# A nanobody against a Bacteroidota PIN-domain protein

The surface covered by this nanobody centered on a loop with exposed backbone groups, flanked by helices bearing charged side chains and a hydrophobic patch. It belonged to a predicted nucleic acid-binding protein from Bacteroidota that contains a PIN domain. All structures and binding effects here were computed, and none was measured.

Target sequence: MSLTGSREYSIVITDTSCFITLDKIGAFDVLRKAFSHIATTPEIQEEFGSELPEWIEIRPVQDHTLKEVFKETVDAGEASAIALAMETSNAVLIIDDLKGRKLASKMALSFMGTLSLLVKAKEYGVIPSIKPYIEKIQATNFRIAPSLVDLVLERTGEK

Starting nanobody: EVQLVESGGGLVKPGGSLRLSCAASGRTSNLRASAWFRQAPGKEREFVSAIVGGRTTFYADSVKGRFTISRDNAKNSLYLQMNSLRAEDTAVYYCAASYWEDLGEDEEIYDYWGQGTLVTVSS

In silico complex, binder last:
Amino acid sequence: MSLTGSREYSIVITDTSCFITLDKIGAFDVLRKAFSHIATTPEIQEEFGSELPEWIEIRPVQDHTLKEVFKETVDAGEASAIALAMETSNAVLIIDDLKGRKLASKMALSFMGTLSLLVKAKEYGVIPSIKPYIEKIQATNFRIAPSLVDLVLERTGEK
Amino acid sequence: EVQLVESGGGLVKPGGSLRLSCAASGRTSNLRASAWFRQAPGKEREFVSAIVGGRTTFYADSVKGRFTISRDNAKNSLYLQMNSLRAEDTAVYYCAASYWEDLGEDEEIYDYWGQGTLVTVSS
Repeated sequence: MSLTGSREYSIVITDTSCFITLDKIGAFDVLRKAFSHIATTPEIQEEFGSELPEWIEIRPVQDHTLKEVFKETVDAGEASAIALAMETSNAVLIIDDLKGRKLASKMALSFMGTLSLLVKAKEYGVIPSIKPYIEKIQATNFRIAPSLVDLVLERTGEK
Repeated sequence: EVQLVESGGGLVKPGGSLRLSCAASGRTSNLRASAWFRQAPGKEREFVSAIVGGRTTFYADSVKGRFTISRDNAKNSLYLQMNSLRAEDTAVYYCAASYWEDLGEDEEIYDYWGQGTLVTVSS
């Protein structure tokens, strides 16, 4: 049985924090290789502030009313990503913020965090090891709970 | 919302086997993690096994090699095959589910829980 992100998810909708993390550790290519279709919103592109790779689809939300309702709970980028996921079949959100995760769960939307993306990349054979990427993340100002790092390394057989 | 209903619990002798089932209904299509937890009398609820992302499985050390988690997506059902049962496996077993695809041992990631099914391992 072939293990690929394209068979597990039709589209991956990525939040600002994931793009920032991947940019800082030089790992956009990992995202590209793990999943066949990556999308985000104009709001998230603006928040990121740098040019996103051309292979990332920028897709505006059609239901502006729903997006505005979500902005009462989460920031504009997260509201746009969650609203886009509501309009998109078989999508998964990459979202790291607790408020965003709670809203996504309330809307019955699938989601994972940035570290889970790296776990998936290893499962798909895109990267041979997750440990070097975790070390690069730890060298940034991004904070990962030590217990989560230990769990991820144990789960991937790299402890 | 999601409703989870466990079945298959009962009384079994040490060394025996049981198969637990958990039927999911409601808004199930985007669920990404499913798990079994258990709670023995007077003890805290503990992780038993999880299946995440449709195929990645995890087991507590105390059950590795004896228990097997599986999922039938067509039936919206989660299973736990329990072999070589021991007295310390006596507990109420709970099915749990989440839309989070993150790591499956932490009970805090699970938003939906069944009411439990009792397994008693006794001679």

Numbering ran sequentially along each chain, without an antibody scheme. The binder's CDR3 loop lay along target Phe111 and reached toward Leu151 and Arg155, CDR1 sat beside target Met107 to Ser110, and CDR2 touched target Leu3 and Arg155. Each step was compared with the parent, the best design up to that point.

## 1. Gly104→Asn

Binder Gly104, in CDR3, only grazed target Arg155. Its replacement with asparagine was predicted to strengthen binding, and the variant became the parent.

Asn104 made only light contact with target Leu151, but binder Tyr59 and Glu101 gained backbone hydrogen bonds to target Arg155 and Ser116, respectively. The benefit may have come from how the loops settled.

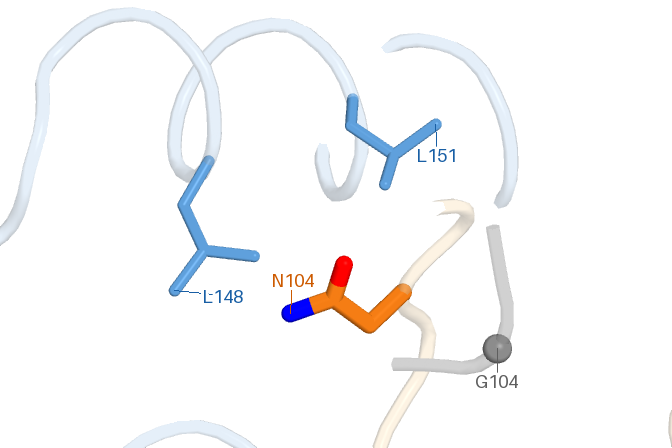
Gly104→Asn near target Leu148 and Leu151, with the old binder laid onto the new pose, the old residue gray, the new one orange and target residues blue. Each close-up shows one of several predicted models, with close polar atoms joined by dashes; the description keeps to bonds found in a majority of the models.

## 2. Tyr99→Ile

In CDR3, Tyr99 rested against target Ser105, Ala108, Leu109 and Phe111, and its backbone hydrogen-bonded to that of Phe111. The calculation strongly disfavored isoleucine, so the parent stayed.

The variant could not be placed reliably on the target. A shorter, branched side chain probably could not cover the surface that the ring had occupied.

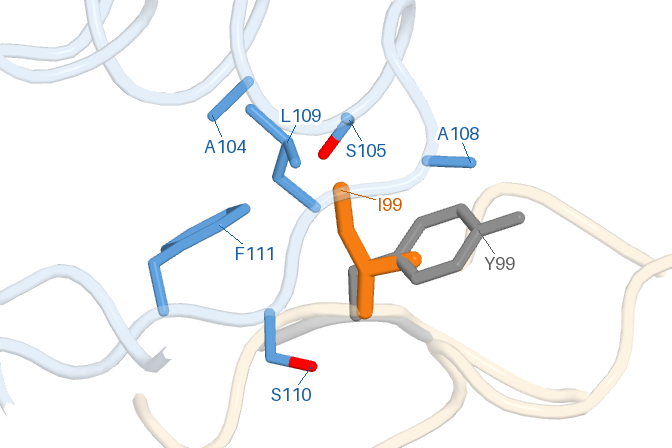
Tyr99→Ile laid onto the earlier pose, near target Ser105, Ala108, Leu109 and Phe111.

## 3. Glu105→Tyr

Glu105 of CDR3 touched target Leu151 and formed a salt bridge with Arg155. Tyrosine was expected to reduce affinity and was not kept.

Tyr105 contacted both target residues and hydrogen-bonded to Arg155, while binder Tyr59 lost its backbone bond to that arginine. A neutral ring seemed a poorer partner for the positive charge than a carboxylate.

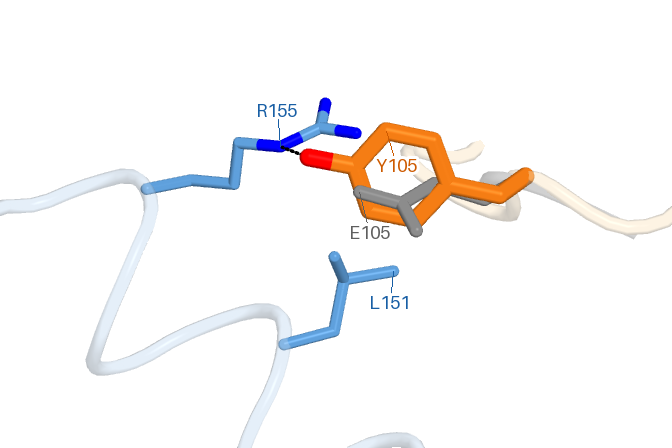
Glu105→Tyr beside target Leu151 and Arg155.

## 4. Trp100→Ser

The large ring of CDR3 Trp100 lay against target Leu98, Arg101 and Phe111. The predicted effect of serine was positive, and it joined Asn104 in the parent.

Ser100 still touched target Phe111 and hydrogen-bonded to Arg101, although binder Glu101 lost some contacts. A small polar group may have fitted more easily beside the arginine than the bulky indole did.

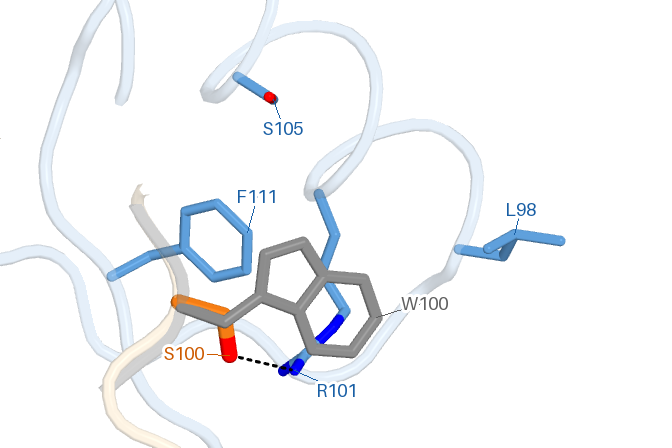
Trp100→Ser among target Leu98, Arg101, Ser105 and Phe111.

## 5. Asp102→Ser

Asp102, also in CDR3, formed a salt bridge with target Arg101, touched Met112, and hydrogen-bonded to Ser116 and the Gly113 backbone. Serine was predicted to weaken binding greatly and was dropped.

Ser102 held no lasting contact with the target. Its short, neutral side chain apparently could not replace a carboxylate that both paired with a charge and accepted hydrogen bonds.

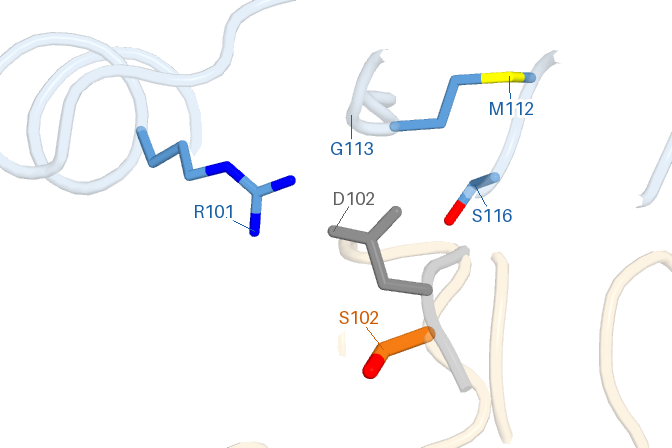
Asp102→Ser with target Arg101, Met112, Gly113 and Ser116.

## 6. Tyr59→Trp

CDR2 Tyr59 hydrogen-bonded through its backbone to target Arg155. Tryptophan left predicted affinity essentially unchanged, and the parent was retained.

Trp59 made the same bond. Because it involved the binder's main chain, the choice of ring probably mattered little.

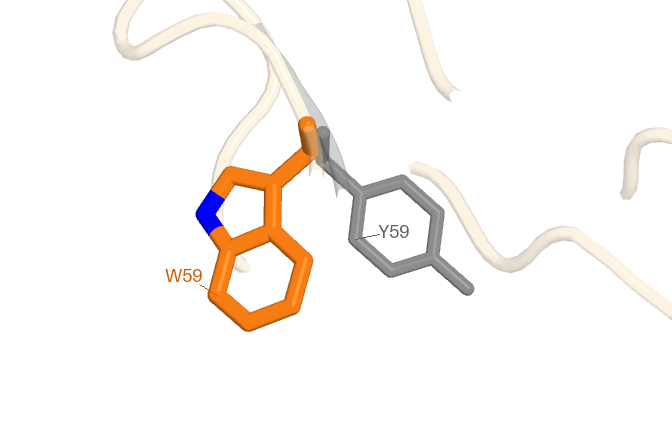
Tyr59→Trp, with no target residue close enough to be drawn.

## 7. Arg27→Trp

In CDR1, Arg27 hydrogen-bonded to the backbone of target Met107 and leaned on Ala108. The replacement was disfavored by the calculation, and arginine stayed.

Trp27 found no stable partner, and binder Asn30 lost its backbone bond to target Ser110. New CDR3 contacts did not compensate, suggesting that the long, flexible arginine helped hold CDR1 against the target.

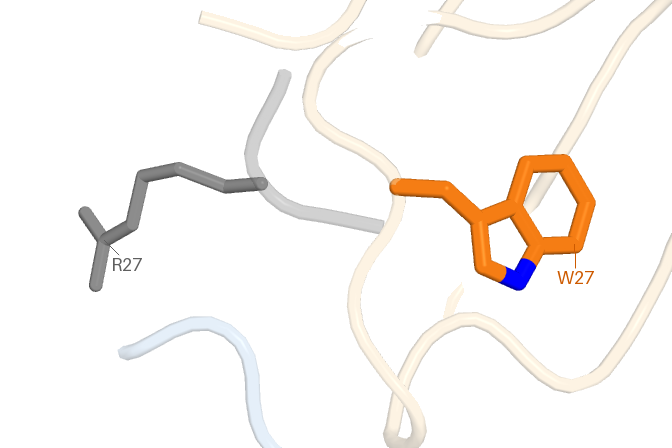
Arg27→Trp, with the old binder laid onto the new pose and no target residue near enough to be drawn.

## 8. Glu101→Trp

CDR3 Glu101 formed a salt bridge with target Lys120, hydrogen-bonded to Tyr9 and paired backbones with Phe111, but also lay near the like charge of Glu8. With tryptophan the predicted effect was negative, and the parent stood.

Trp101 kept the backbone bond and pressed against target Glu8, Tyr9, Phe111, Met112 and Lys120. This broader packing apparently did not repay the lost salt bridge and hydrogen bond, even with the charge repulsion removed.

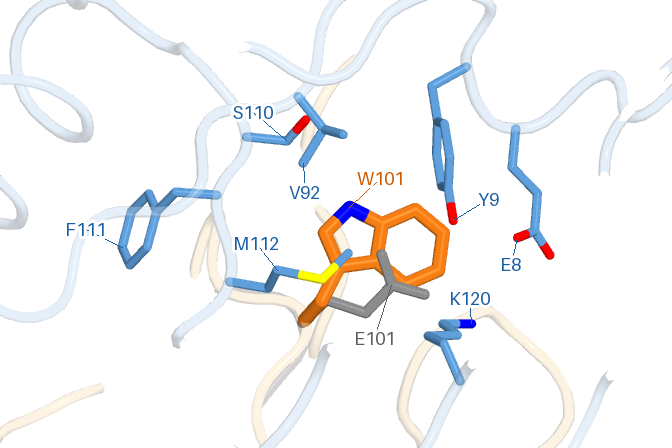
Glu101→Trp among target Glu8, Tyr9, Phe111, Met112 and Lys120.

## 9. Asp102→Trp

The parent's Asp102 linked CDR3 to target Arg101, Met112, Gly113 and Ser116. Tryptophan was expected to reduce affinity sharply and was set aside.

Trp102 lay against target Leu115, Ser116 and Leu148 but made none of the aspartate's polar bonds. Together with the serine result, this pointed to a need for the carboxylate itself.

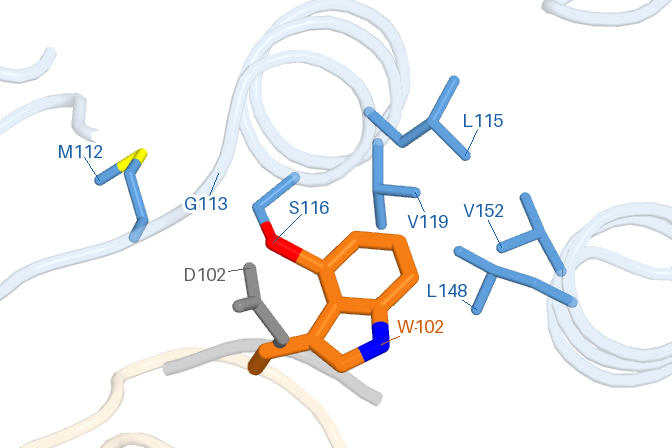
Asp102→Trp near target Met112, Gly113, Leu115, Ser116 and Leu148.

## 10. Arg55→Tyr

Arg55 in CDR2 formed salt bridges with target Glu8 and Glu123. The calculation was about neutral toward tyrosine, so the parent remained.

Tyr55 merely brushed target Glu123. The contacts did not explain why losing the bridges cost so little, although ion pairs exposed to water often contribute only modestly.

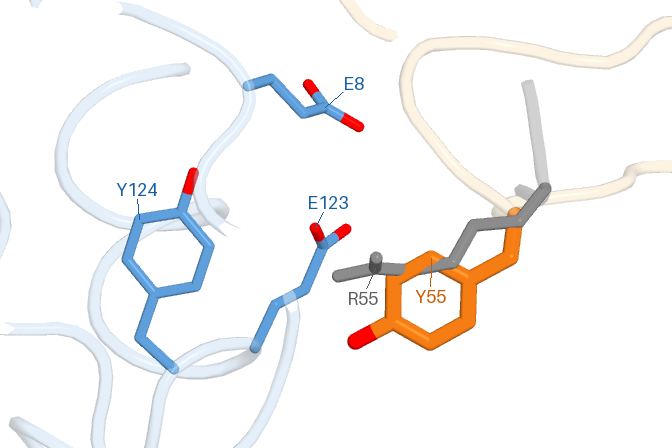
Arg55→Tyr beside target Glu8, Glu123 and Tyr124.

## 11. Asn30→Lys

CDR1 Asn30 hydrogen-bonded to the backbone of target Ala108 and, through its own backbone, to Ser110. Lysine was predicted to weaken binding and was not carried forward.

Lys30 kept only the bond to target Ser110. The short amide was probably better placed than a long amine to meet the target backbone.

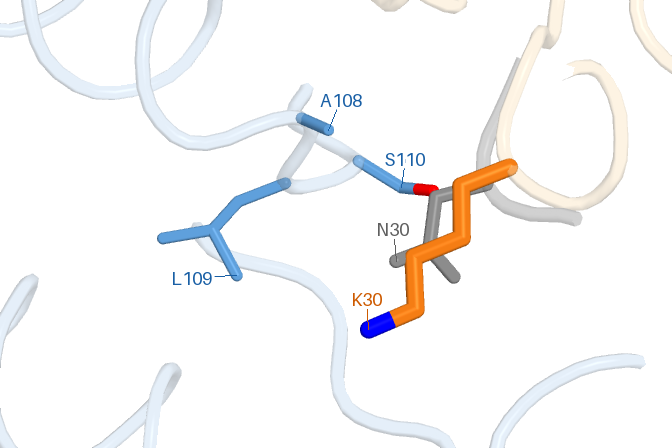
Asn30→Lys alongside target Ala108, Leu109 and Ser110.

## 12. Tyr99→Ile

In the parent that now carried Ser100, Tyr99 still contacted target Ser105, Ala108, Leu109 and Phe111. The predicted effect of isoleucine was strongly negative, and tyrosine was retained.

As in step 2, no trustworthy binding arrangement emerged. The apparent need for the ring held with either neighbor at binder position 100.

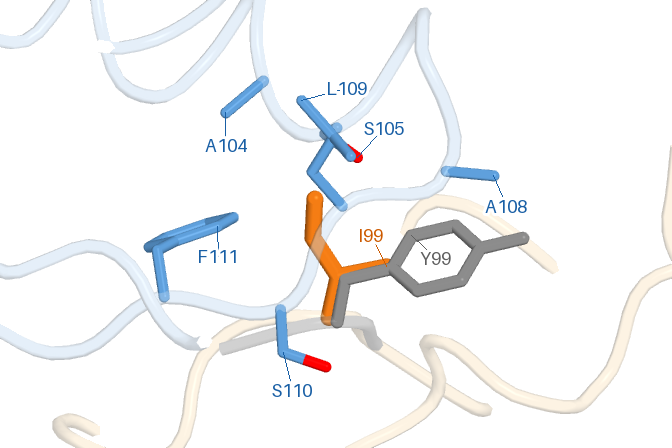
Tyr99→Ile superimposed on the earlier pose, with target Ser105, Ala108, Leu109 and Phe111.

## 13. Ser100→Tyr

Binder Ser100 hydrogen-bonded to target Arg101 and touched Phe111. Tyrosine was heavily disfavored by the calculation, leaving the parent as it was.

Tyr100 preserved those interactions and added packing against target Arg101 and Met112. However, binder Asp102 lost its salt bridge to the former and its contact with the latter. The ring probably crowded the aspartate, consistent with serine also being preferred over tryptophan.

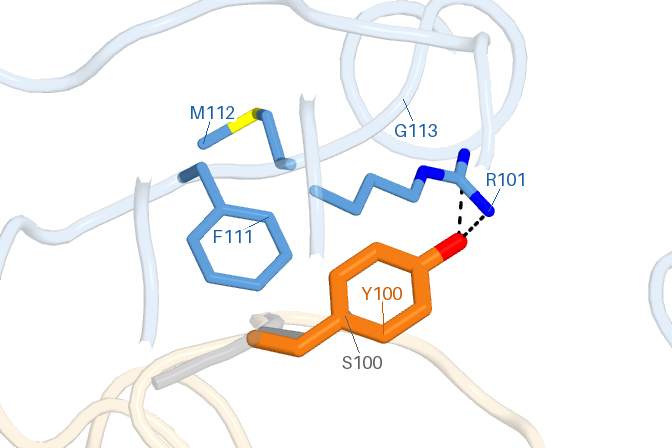
Ser100→Tyr with target Arg101, Phe111, Met112 and Gly113.

## 14. Gly53→Asn

Gly53 in CDR2 had no persistent contact with the target. Asparagine was expected to enhance affinity, and this variant became the parent.

Asn53 lightly touched target Glu8, Tyr9 and Lys120. Binder framework residue Lys64 gained a salt bridge to target Glu154, while binder Glu101 traded packing against target Lys120 for Tyr9 and Met112. The benefit may therefore have been largely indirect.

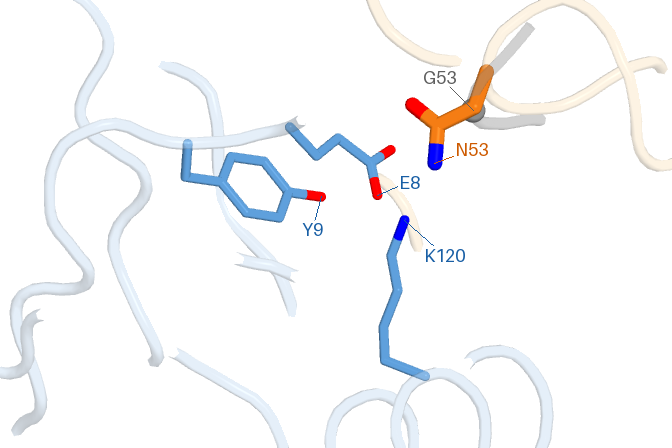
Gly53→Asn near target Glu8, Tyr9 and Lys120.

## 15. Phe58→Val

Phe58 of CDR2 rested on target Leu151 and Arg155. Valine was predicted to weaken binding and was not adopted.

Val58 reached the same residues, but binder Glu105 lost contact with target Leu151. The smaller side chain likely covered this helix less fully.

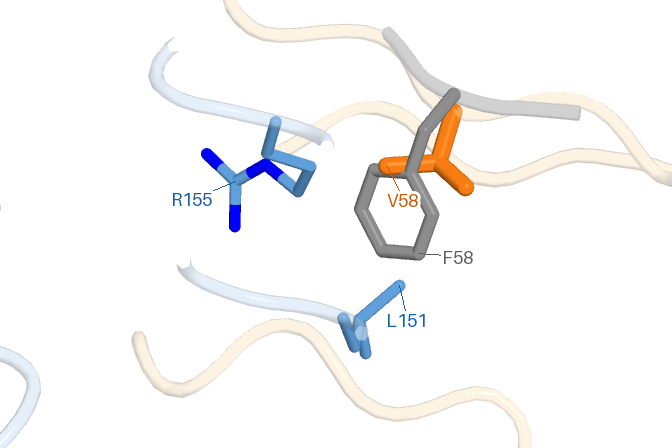
Phe58→Val against target Leu151 and Arg155.

## The resulting design

The best design carried Gly53→Asn + Trp100→Ser + Gly104→Asn. The calculation strongly favored it over the start, and its interface was predicted with confidence.

Final nanobody: EVQLVESGGGLVKPGGSLRLSCAASGRTSNLRASAWFRQAPGKEREFVSAIVNGRTTFYADSVKGRFTISRDNAKNSLYLQMNSLRAEDTAVYYCAASYSEDLNEDEEIYDYWGQGTLVTVSS

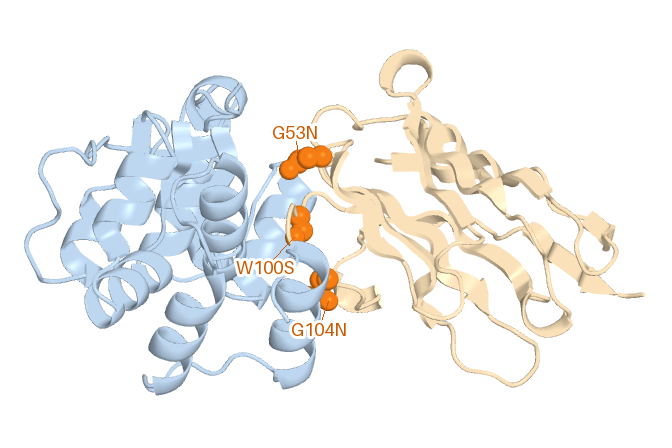
The whole final complex, with the target pale blue, the binder pale orange and side chains that differ from the start as orange spheres.

## What this target wanted from a binder

The predictions favored an interface built on CDR3. They preferred an aromatic Tyr99 against the target loop, a small polar Ser100, an acidic Glu101 facing target Tyr9 and Lys120, and an Asp102 carboxylate engaging target Arg101, Gly113 and Ser116.

Around this core, they favored binder Arg27 and Asn30 as hydrogen-bond donors to the target backbone, with aromatic Phe58 and acidic Glu105 near target Leu151 and Arg155. Asparagine was preferred to glycine at binder positions 53 and 104 despite little direct contact, while positions 55 and 59 tolerated the replacements tried.

The changes to avoid, by these predictions, were removing the ring at binder position 99 or 58, adding bulk at 100, losing the carboxylate at 102, and exchanging the polar bonds at 27, 101 or 105 for an aromatic side chain.